Engineer: The target is a DUF3617 domain-containing protein from Pseudomonadota: MPRFIPITLALFATSFSAFAQNPIDTQPGMWEYRTETKMTGMPMAIPPQIFQRCITPQDVAQNKQLINGGQANNPCTISNFKAGSGKLSFDFACKNPQGMMKGSTSGNASPTSLDLETRVQMVPPQQGMSDMTQKMKAKRIGDC

The starting nanobody, numbered sequentially along its chain, is: EVQLVESGGGLVQAGGSLRLSCVASGIFNDNSFLAWYRQPPGNERDWVATIVRSEIKYADSVKGRFTVSRDNAKNTLYLQMNSLEPEDTATYYCWDVFQMIWGQGTLVTVSS

Backbone model:
Amino acid sequence: MPRFIPITLALFATSFSAFAQNPIDTQPGMWEYRTETKMTGMPMAIPPQIFQRCITPQDVAQNKQLINGGQANNPCTISNFKAGSGKLSFDFACKNPQGMMKGSTSGNASPTSLDLETRVQMVPPQQGMSDMTQKMKAKRIGDC
Amino acid sequence: EVQLVESGGGLVQAGGSLRLSCVASGIFNDNSFLAWYRQPPGNERDWVATIVRSEIKYADSVKGRFTVSRDNAKNTLYLQMNSLEPEDTATYYCWDVFQMIWGQGTLVTVSS
């Protein structure tokens, strides 16, 4: 009787599923963003911004999709990153010619959606201009 | 590195005119939310004007004297300042609200 052992050992190639435990497993693709912004010292309502952005694997690797809808052109540093159970939070700092913008973000995330709230402050504070809040909702709508 | 650079400031007699420019190293488009602010010496920074899409708004103190325009092909925001008065003396700043950046400013001094 030839005894063949089943090829179940090849299934440990499921190590590709280990990366799926990454708390921020954003799927690359075409994303639609809706951003609502309020800023202290702006004496007018800021219209909501609706736009589409192609989020690349490189953008995801750098968490660029999480800040300003992937439009952050200045270097920003993320710290205090926490994620789990579809929630995330982090702090960030972005350089500005007159100092630094620092902020915090929290909310809900899935591989295909973001629902985030961000508060940003100038450091040092600028006279007559101090705080911005942004609510960002985004969803993946397809391939680029 | 993304930058905004203001220029066109200087010394001008009351009643005169200046045109300020703000050039971006990034891309301006119709969805850019752009503003002019000014900071008089020793005072808080004041809002001057805002442009987003086709909507332009002005502070009451400059309405009718200042005009904002944008040339997206040149990534440039303009502020045309006419009928200048000594109280317009300030450092003028360009701000890209959604990019969260502003420039170093350009000084305007209006002498009587």
């Amino acid at each position: 009787m030839p005894r063949f052992i089943p090829i179940t050992l090849a299934l440990f190639a499921t190590s590709f599923s280990a990366f799926a435990q990454n708390p921020i497993d954003t799927q690359p693709g075409m994303w639609e963003y809706r951003t609502e912004t309020k800023m202290t010292g702006m004496p007018m309502a800021i219209p909501p911004q609706i736009f589409q952005r192609c989020i690349t694997p490189q953008d995801v690797a750098q968490n660029k999709q999480l800040i300003n809808g992937g439009q952050a052109n200045n270097p920003c540093t993320i710290s205090n990153f926490k994620a789990g159970s579809g929630k995330l939070s982090f702090d960030f700092a972005c350089k500005n010619p007159q100092g630094m913008m620092k902020g915090s973000t929290s909310g809900n995330a899935s591989p295909t959606s973001l629902d985030l709230e961000t508060r940003v402050q100038m450091v040092p504070p600028q006279q007559g201009m101090s705080d911005m809040t942004q609510k960002m909702k985004a969803k993946r709508i397809g391939d680029c | 590195e993304v930058q905004l650079v203001e220029s066109g400031g200087g010394l001008v007699q009351a009643g005169g005119s200046l045109r300020l420019s703000c050039v971006a190293s990034g891309i301006f488009n119709d969805n850019s939310f752009l503003a002019w602010y000014r900071q008089p010496p020793g005072n808080e920074r004041d809002w001057v004007a805002t442009i987003v899409r086709s909507e332009i708004k002005y502070a009451d103190s400059v309405k009718g004297r200042f005009t904002v325009s944008r040339d997206n092909a040149k990534n440039t925001l303009y502020l045309q300042m006419n009928s200048l008065e000594p109280e317009d003396t300030a450092t003028y700043y360009c701000w890209d609200v959604f990019q969260m950046i502003w420039g170093q400013g350009t000084l305007v001094t209006v002498s009587s």

Analyst: Every structure and binding outcome here comes from computation, not experiment.

Engineer: Take F33->G, R53->P and M100->N. In the binder, F33 rests on target I46, R53 grazes target P48 and Q49, and M100 lies against target M101, V120 and M132. Is binding diminished in this variant?

Analyst: Yes, predicted binding is diminished, so the starting design stays. No reliable pose emerges. Losing two hydrophobic side chains may matter, but the substitutions cannot be judged separately.

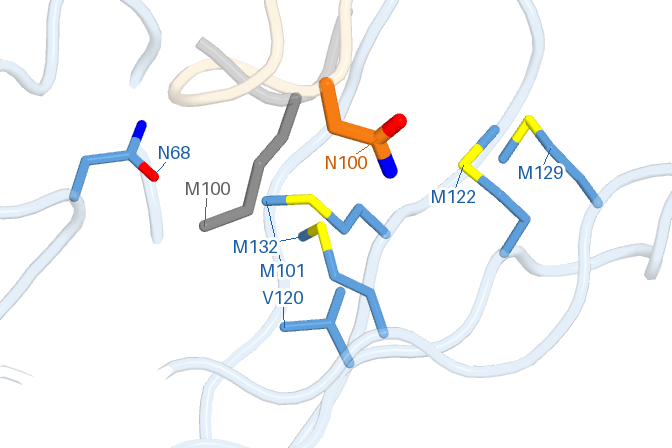
M100->N near target M101, V120 and M132, with the old side chain gray, the new one orange and target residues blue. Throughout, dashed lines are the polar contacts of just the one model drawn; only those that persist from model to model count as bonds in the text.

Engineer: Next are F33->W, E55->S and K57->R. F33 touches target I46, E55 has no lasting partner, and K57 meets target M44. Do they sacrifice binding strength?

Analyst: Yes, predicted strength is sacrificed. The pose is again uncertain, so contacts cannot explain the loss.

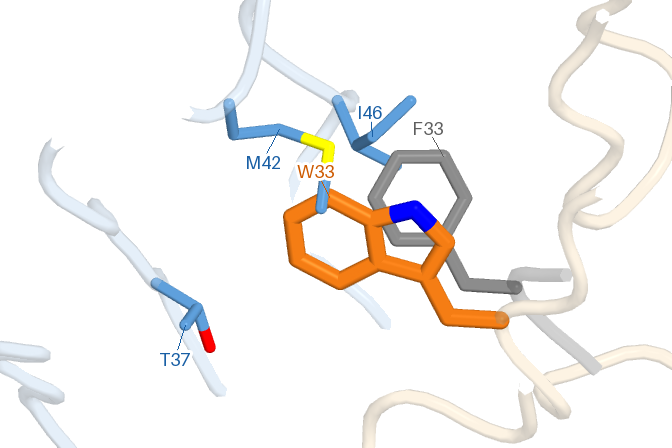
F33->W near target T37, M42 and I46.

Engineer: In CDR3, W95 touches target M39 and M129, F98 touches target T37 and Q49, and M100 meets target M101, V120 and M132. Would W95->Y, F98->Y and M100->F be worth keeping?

Analyst: Yes, predicted binding improves, and this becomes the best design so far. Y95 retains target M39. Y98 lies against target I46 and Q49 and hydrogen-bonds to the backbone of P47, while F100 spans target N68, M101, M132 and Q134. The added hydroxyl at 98 and broad ring at 100 plausibly help, though the credit belongs to the set.

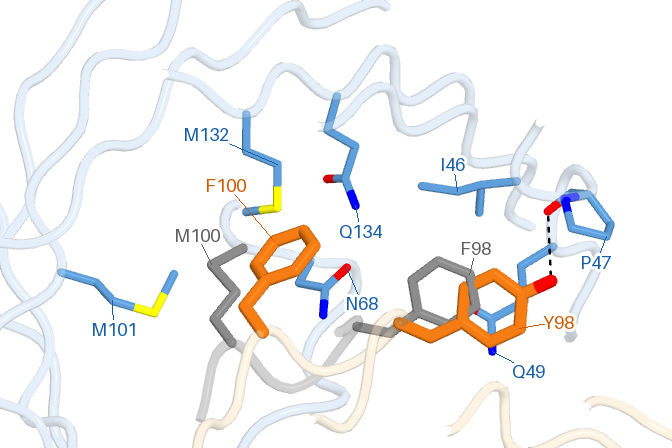
M100->F and F98->Y with target I46, P47, Q49, N68, M101, M132 and Q134.

Engineer: Binder V97 now sits against target M42 and I46. How does V97->G change affinity?

Analyst: The prediction is that it lowers it. Glycine leaves both partners and only brushes target M132. It probably opens a hydrophobic gap and may loosen CDR3.

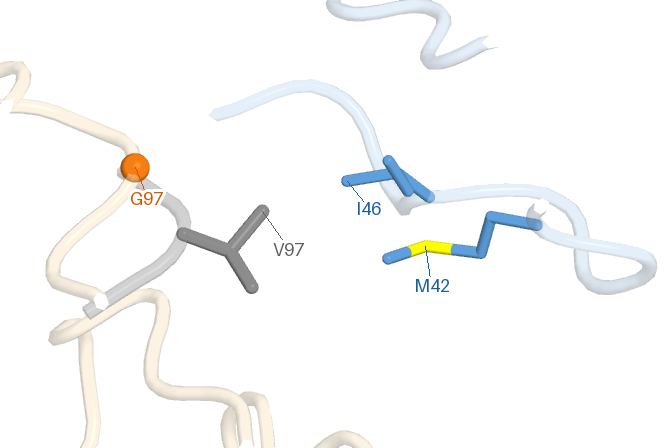
V97->G beside target M42 and I46.

Engineer: T50, in CDR2, contacts target M42 and M44. Is binding diminished with T50->R?

Analyst: Yes, in the prediction. The binder takes a different pose, with arginine touching target M129 and hydrogen-bonding to the backbone of G128. A long, charged side chain probably fits poorly against the original methionines.

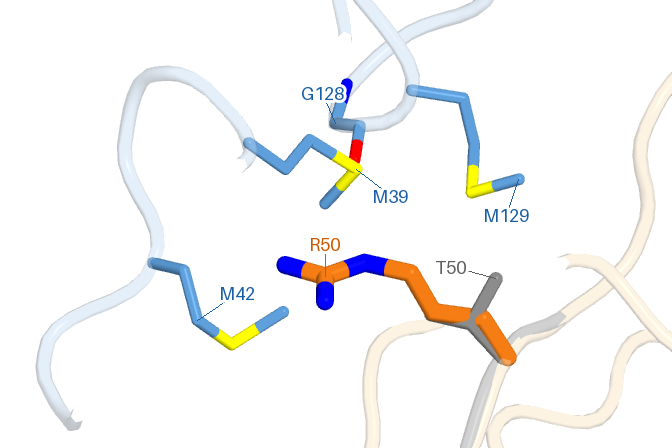
T50->R with target M39, M42, G128 and M129, the old binder overlaid on the new pose.

Engineer: Consider F33->L, Y95->N and Y98->R. F33 covers target I46 and P47, Y95 touches target M39, and Y98 meets target I46, P47 and Q49. Is strength sacrificed?

Analyst: Yes, modelled strength falls. L33 keeps only target I46, and N95 hardly reaches M39. R98 hydrogen-bonds to target Q49 but leaves I46 and P47. Removing three aromatic rings together probably costs too much packing.

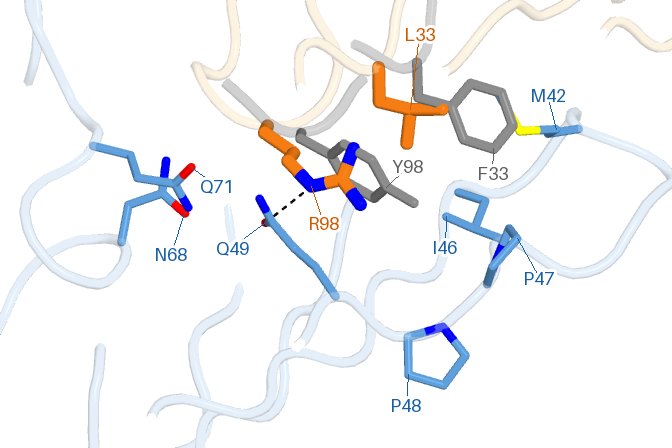
Y98->R and F33->L with target I46, P47, Q49 and N68.

Engineer: F33 and Y98 both meet target I46 and P47, while R53 has no steady partner. Would F33->W, R53->F and Y98->H be worth adopting?

Analyst: No, predicted binding declines. The pose moves: W33 touches target T37, M42 and I46, F53 finds target Q49 and F51, and H98 hydrogen-bonds to target Q71. These gains apparently fail to offset lost hydrogen bonds, including those from binder Y37 to target G41 and binder R45 to target Q98.

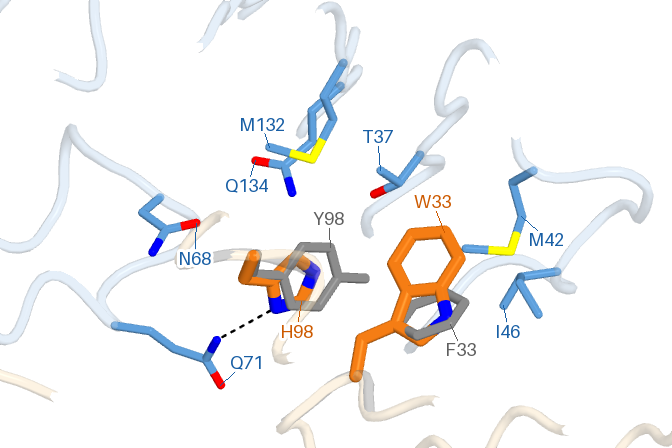
Y98->H and F33->W with target T37, M42, I46 and Q71, the old binder overlaid on the new pose.

Engineer: Q99, in CDR3, only skims target N68, Q71 and A72. What does Q99->K do to affinity?

Analyst: It is predicted to raise it, and K99 joins the best design so far. Lysine settles against target Q71 and A72, and binder I101 also gains A72, although F100 loses a backbone hydrogen bond to target N96. With no salt bridge evident, closer packing seems the likely benefit.

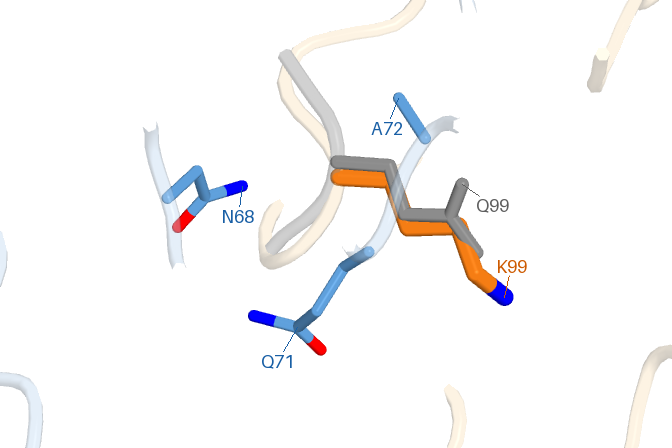
Q99->K beside target N68, Q71 and A72.

Engineer: Back at T50, beside target M42 and M44, is binding diminished with T50->K?

Analyst: Yes, predicted binding is greatly diminished. Lysine keeps both methionines and adds target M39, but the pose shifts and binder E1 and V2 lose target N74. As with arginine, length and charge seem unwelcome on this greasy patch.

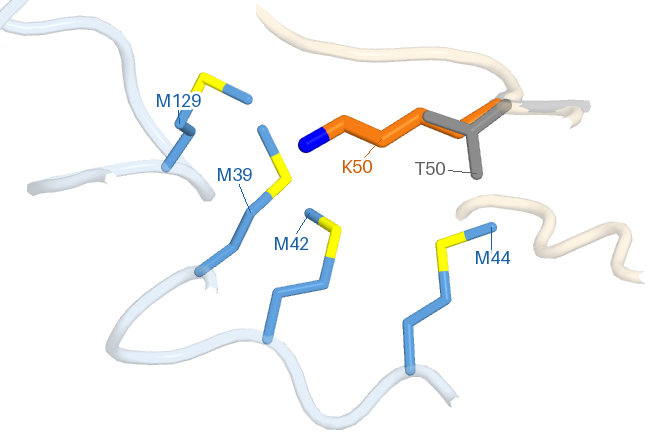
T50->K with target M39, M42 and M44, the old binder overlaid on the new pose.

Engineer: Binder F100 spreads across target T37, N68, M101, M132 and Q134. Does F100->N sacrifice strength?

Analyst: Yes, computed strength drops. Asparagine retains only the two methionines. A small polar amide probably cannot replace the ring's broad nonpolar face.

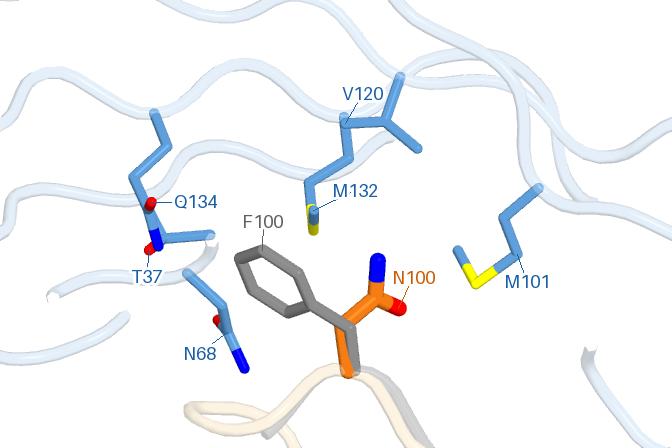
F100->N with target T37, N68, M101, M132 and Q134.

Engineer: Y98 leans on target I46 and Q49 and hydrogen-bonds to the backbone of P47. Would Y98->H alone be worth keeping?

Analyst: No, predicted binding declines sharply. In a shifted pose, histidine keeps target Q49 and gains hydrogen bonds to T37 and Q134, but loses I46 and P47. The smaller ring probably cannot bridge to that target loop.

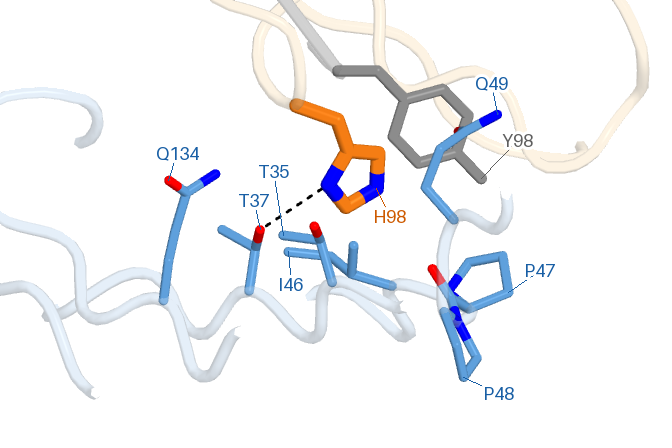
Y98->H with target T37, I46, P47, Q49 and Q134.

Engineer: F33, in CDR1, covers target I46 and P47. How does F33->I change affinity?

Analyst: It is expected to lower it greatly. Isoleucine holds target I46 but loses P47, as leucine did, and the binder shifts. Hydrophobicity alone seems insufficient; phenylalanine's flat shape and reach probably matter.

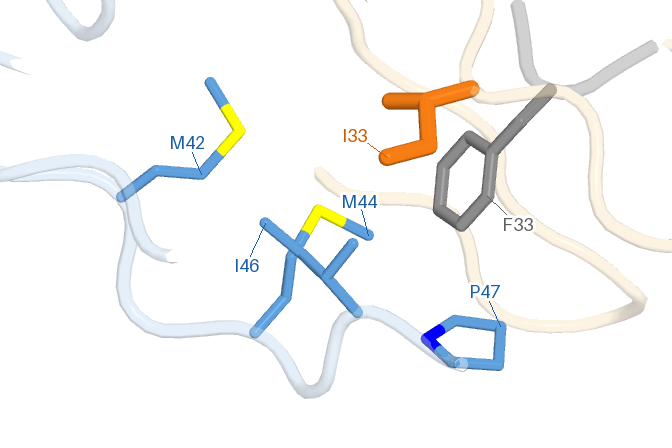
F33->I with target M42, M44, I46 and P47.

Engineer: Is binding diminished when Y98->N replaces the ring beside target I46, P47 and Q49?

Analyst: Yes, heavily, according to the prediction. Asparagine hydrogen-bonds to target T37, Q49 and Q134, yet the pose moves and it loses I46 and P47. Extra polar contacts apparently do not replace tyrosine's fit.

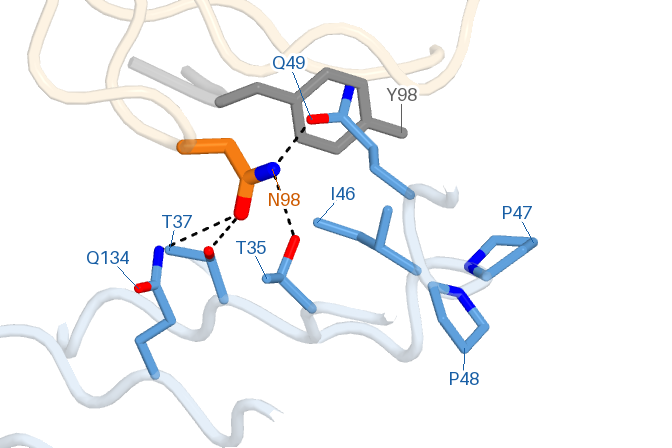
Y98->N with target T37, I46, P47, Q49 and Q134.

Engineer: Y98->L puts a nonpolar side chain by those same target residues. Does it sacrifice strength?

Analyst: Yes, the predicted loss is large. The pose shifts, leaving leucine touching only target T37. Taken together, these variants suggest that position 98 benefits from a long aromatic side chain with a hydrogen-bonding tip.

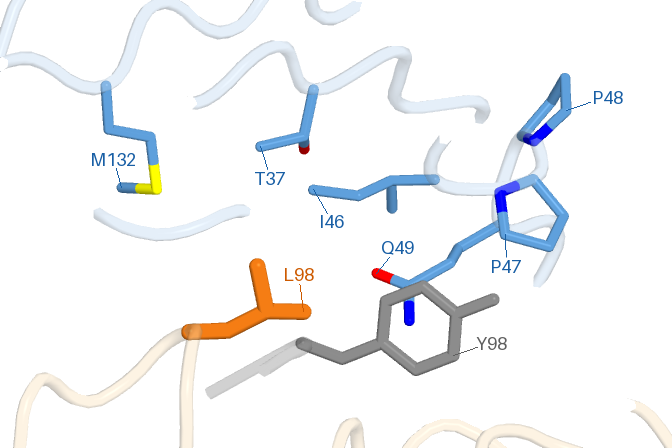
Y98->L with target T37, I46, P47 and Q49.

Engineer: Would F100->I be worth adopting, where the ring meets target T37, N68, M101, M132 and Q134?

Analyst: No, modelled binding declines. Like asparagine, isoleucine keeps just the two methionines. Since polar and nonpolar replacements both lose the surrounding contacts, the ring's breadth is probably what counts.

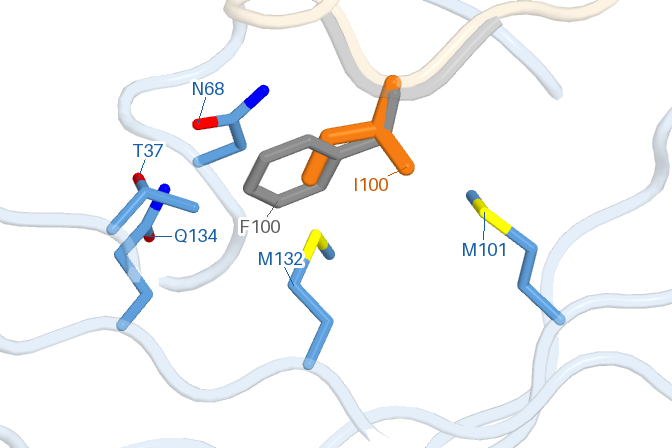
F100->I with target T37, N68, M101, M132 and Q134.

Engineer: V52, in CDR2, has no consistent target contact at this point. How does V52->L change affinity?

Analyst: The prediction is that it raises it, so L52 enters the best design so far. Leucine reaches target P47, and binder Y98 now packs against that proline too. One extra carbon probably closes a small hydrophobic gap.

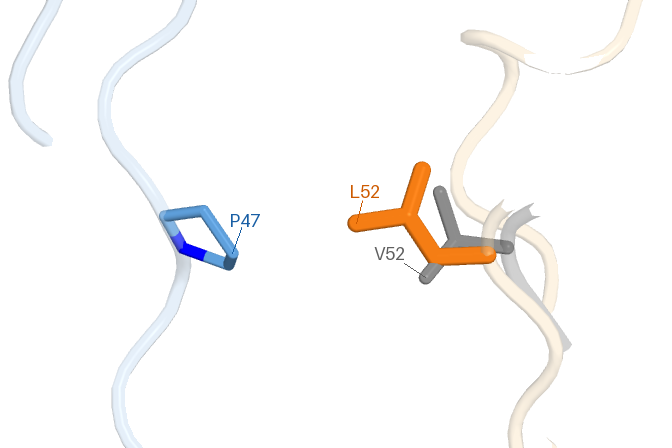
V52->L beside target P47.

Engineer: K57, also in CDR2, lies along target M44. Is binding diminished with K57->S?

Analyst: Yes, predicted binding falls steeply. Serine scarcely reaches the methionine, the pose shifts, and binder F33 loses target P47. Lysine's hydrocarbon stem probably supplies packing that serine is too short to provide.

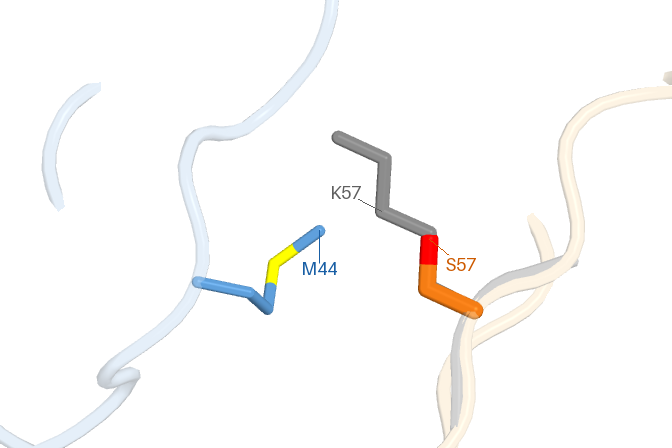
K57->S beside target M44, the old binder overlaid on the new pose.

Engineer: Binder K99 rests against target Q71. Does K99->L sacrifice strength?

Analyst: No, predicted strength is about the same, and K99 stays. Leucine keeps that contact, and F100 regains its backbone hydrogen bond to target N96. This suggests that packing matters more than charge at 99.

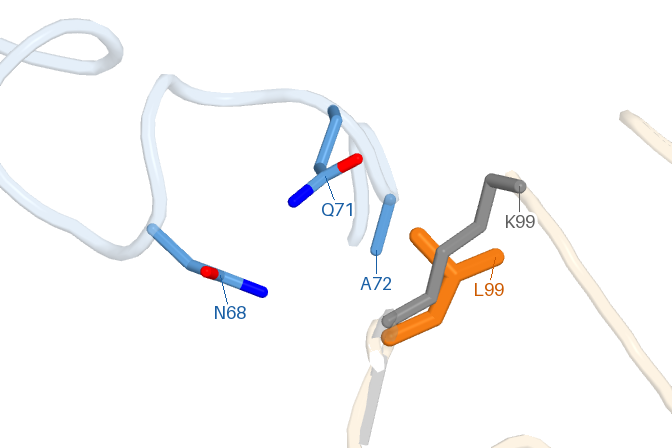
K99->L beside target N68, Q71 and A72.

Engineer: Which design is best overall?

Analyst: The one carrying V52->L, W95->Y, F98->Y, Q99->K and M100->F. It has a confidently modelled interface and is predicted to bind far better than the start: EVQLVESGGGLVQAGGSLRLSCVASGIFNDNSFLAWYRQPPGNERDWVATILRSEIKYADSVKGRFTVSRDNAKNTLYLQMNSLEPEDTATYYCYDVYKFIWGQGTLVTVSS

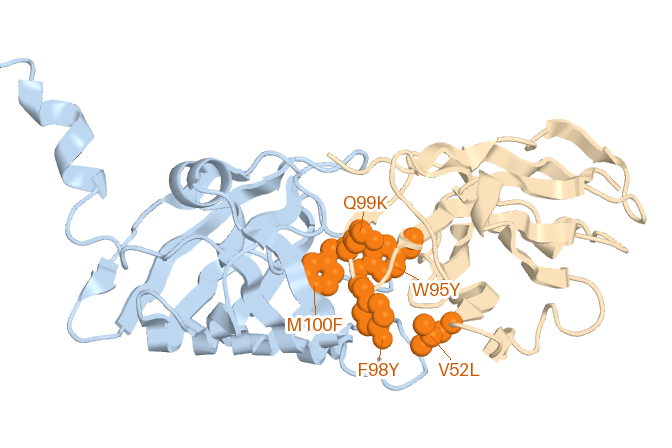
The final complex, with the target pale blue, the binder pale orange and the changed side chains as orange spheres.

Engineer: What does this target want from a binder?

Analyst: The predictions favor close packing on its methionine-rich surface. Binder F33, L52, V97 and Y98 gather around target I46 and P47, with phenylalanine preferred at 33, leucine's reach at 52, a hydrophobic side chain at 97 and tyrosine's ring and hydroxyl at 98. Position 100 favors a broad aromatic ring over target M101 and M132, and Y95 covers target M39. Near target M44, compact threonine suits position 50 and lysine's long stem suits 57. Position 99 accepts lysine or leucine against target Q71. Framework residues Y37, R45 and W102 complete the interface around target M129.

The predictions argue against long, charged side chains at 50, glycine at 97, serine at 57, and smaller replacements for the rings at 33, 98 and 100, even when they bring new hydrogen bonds.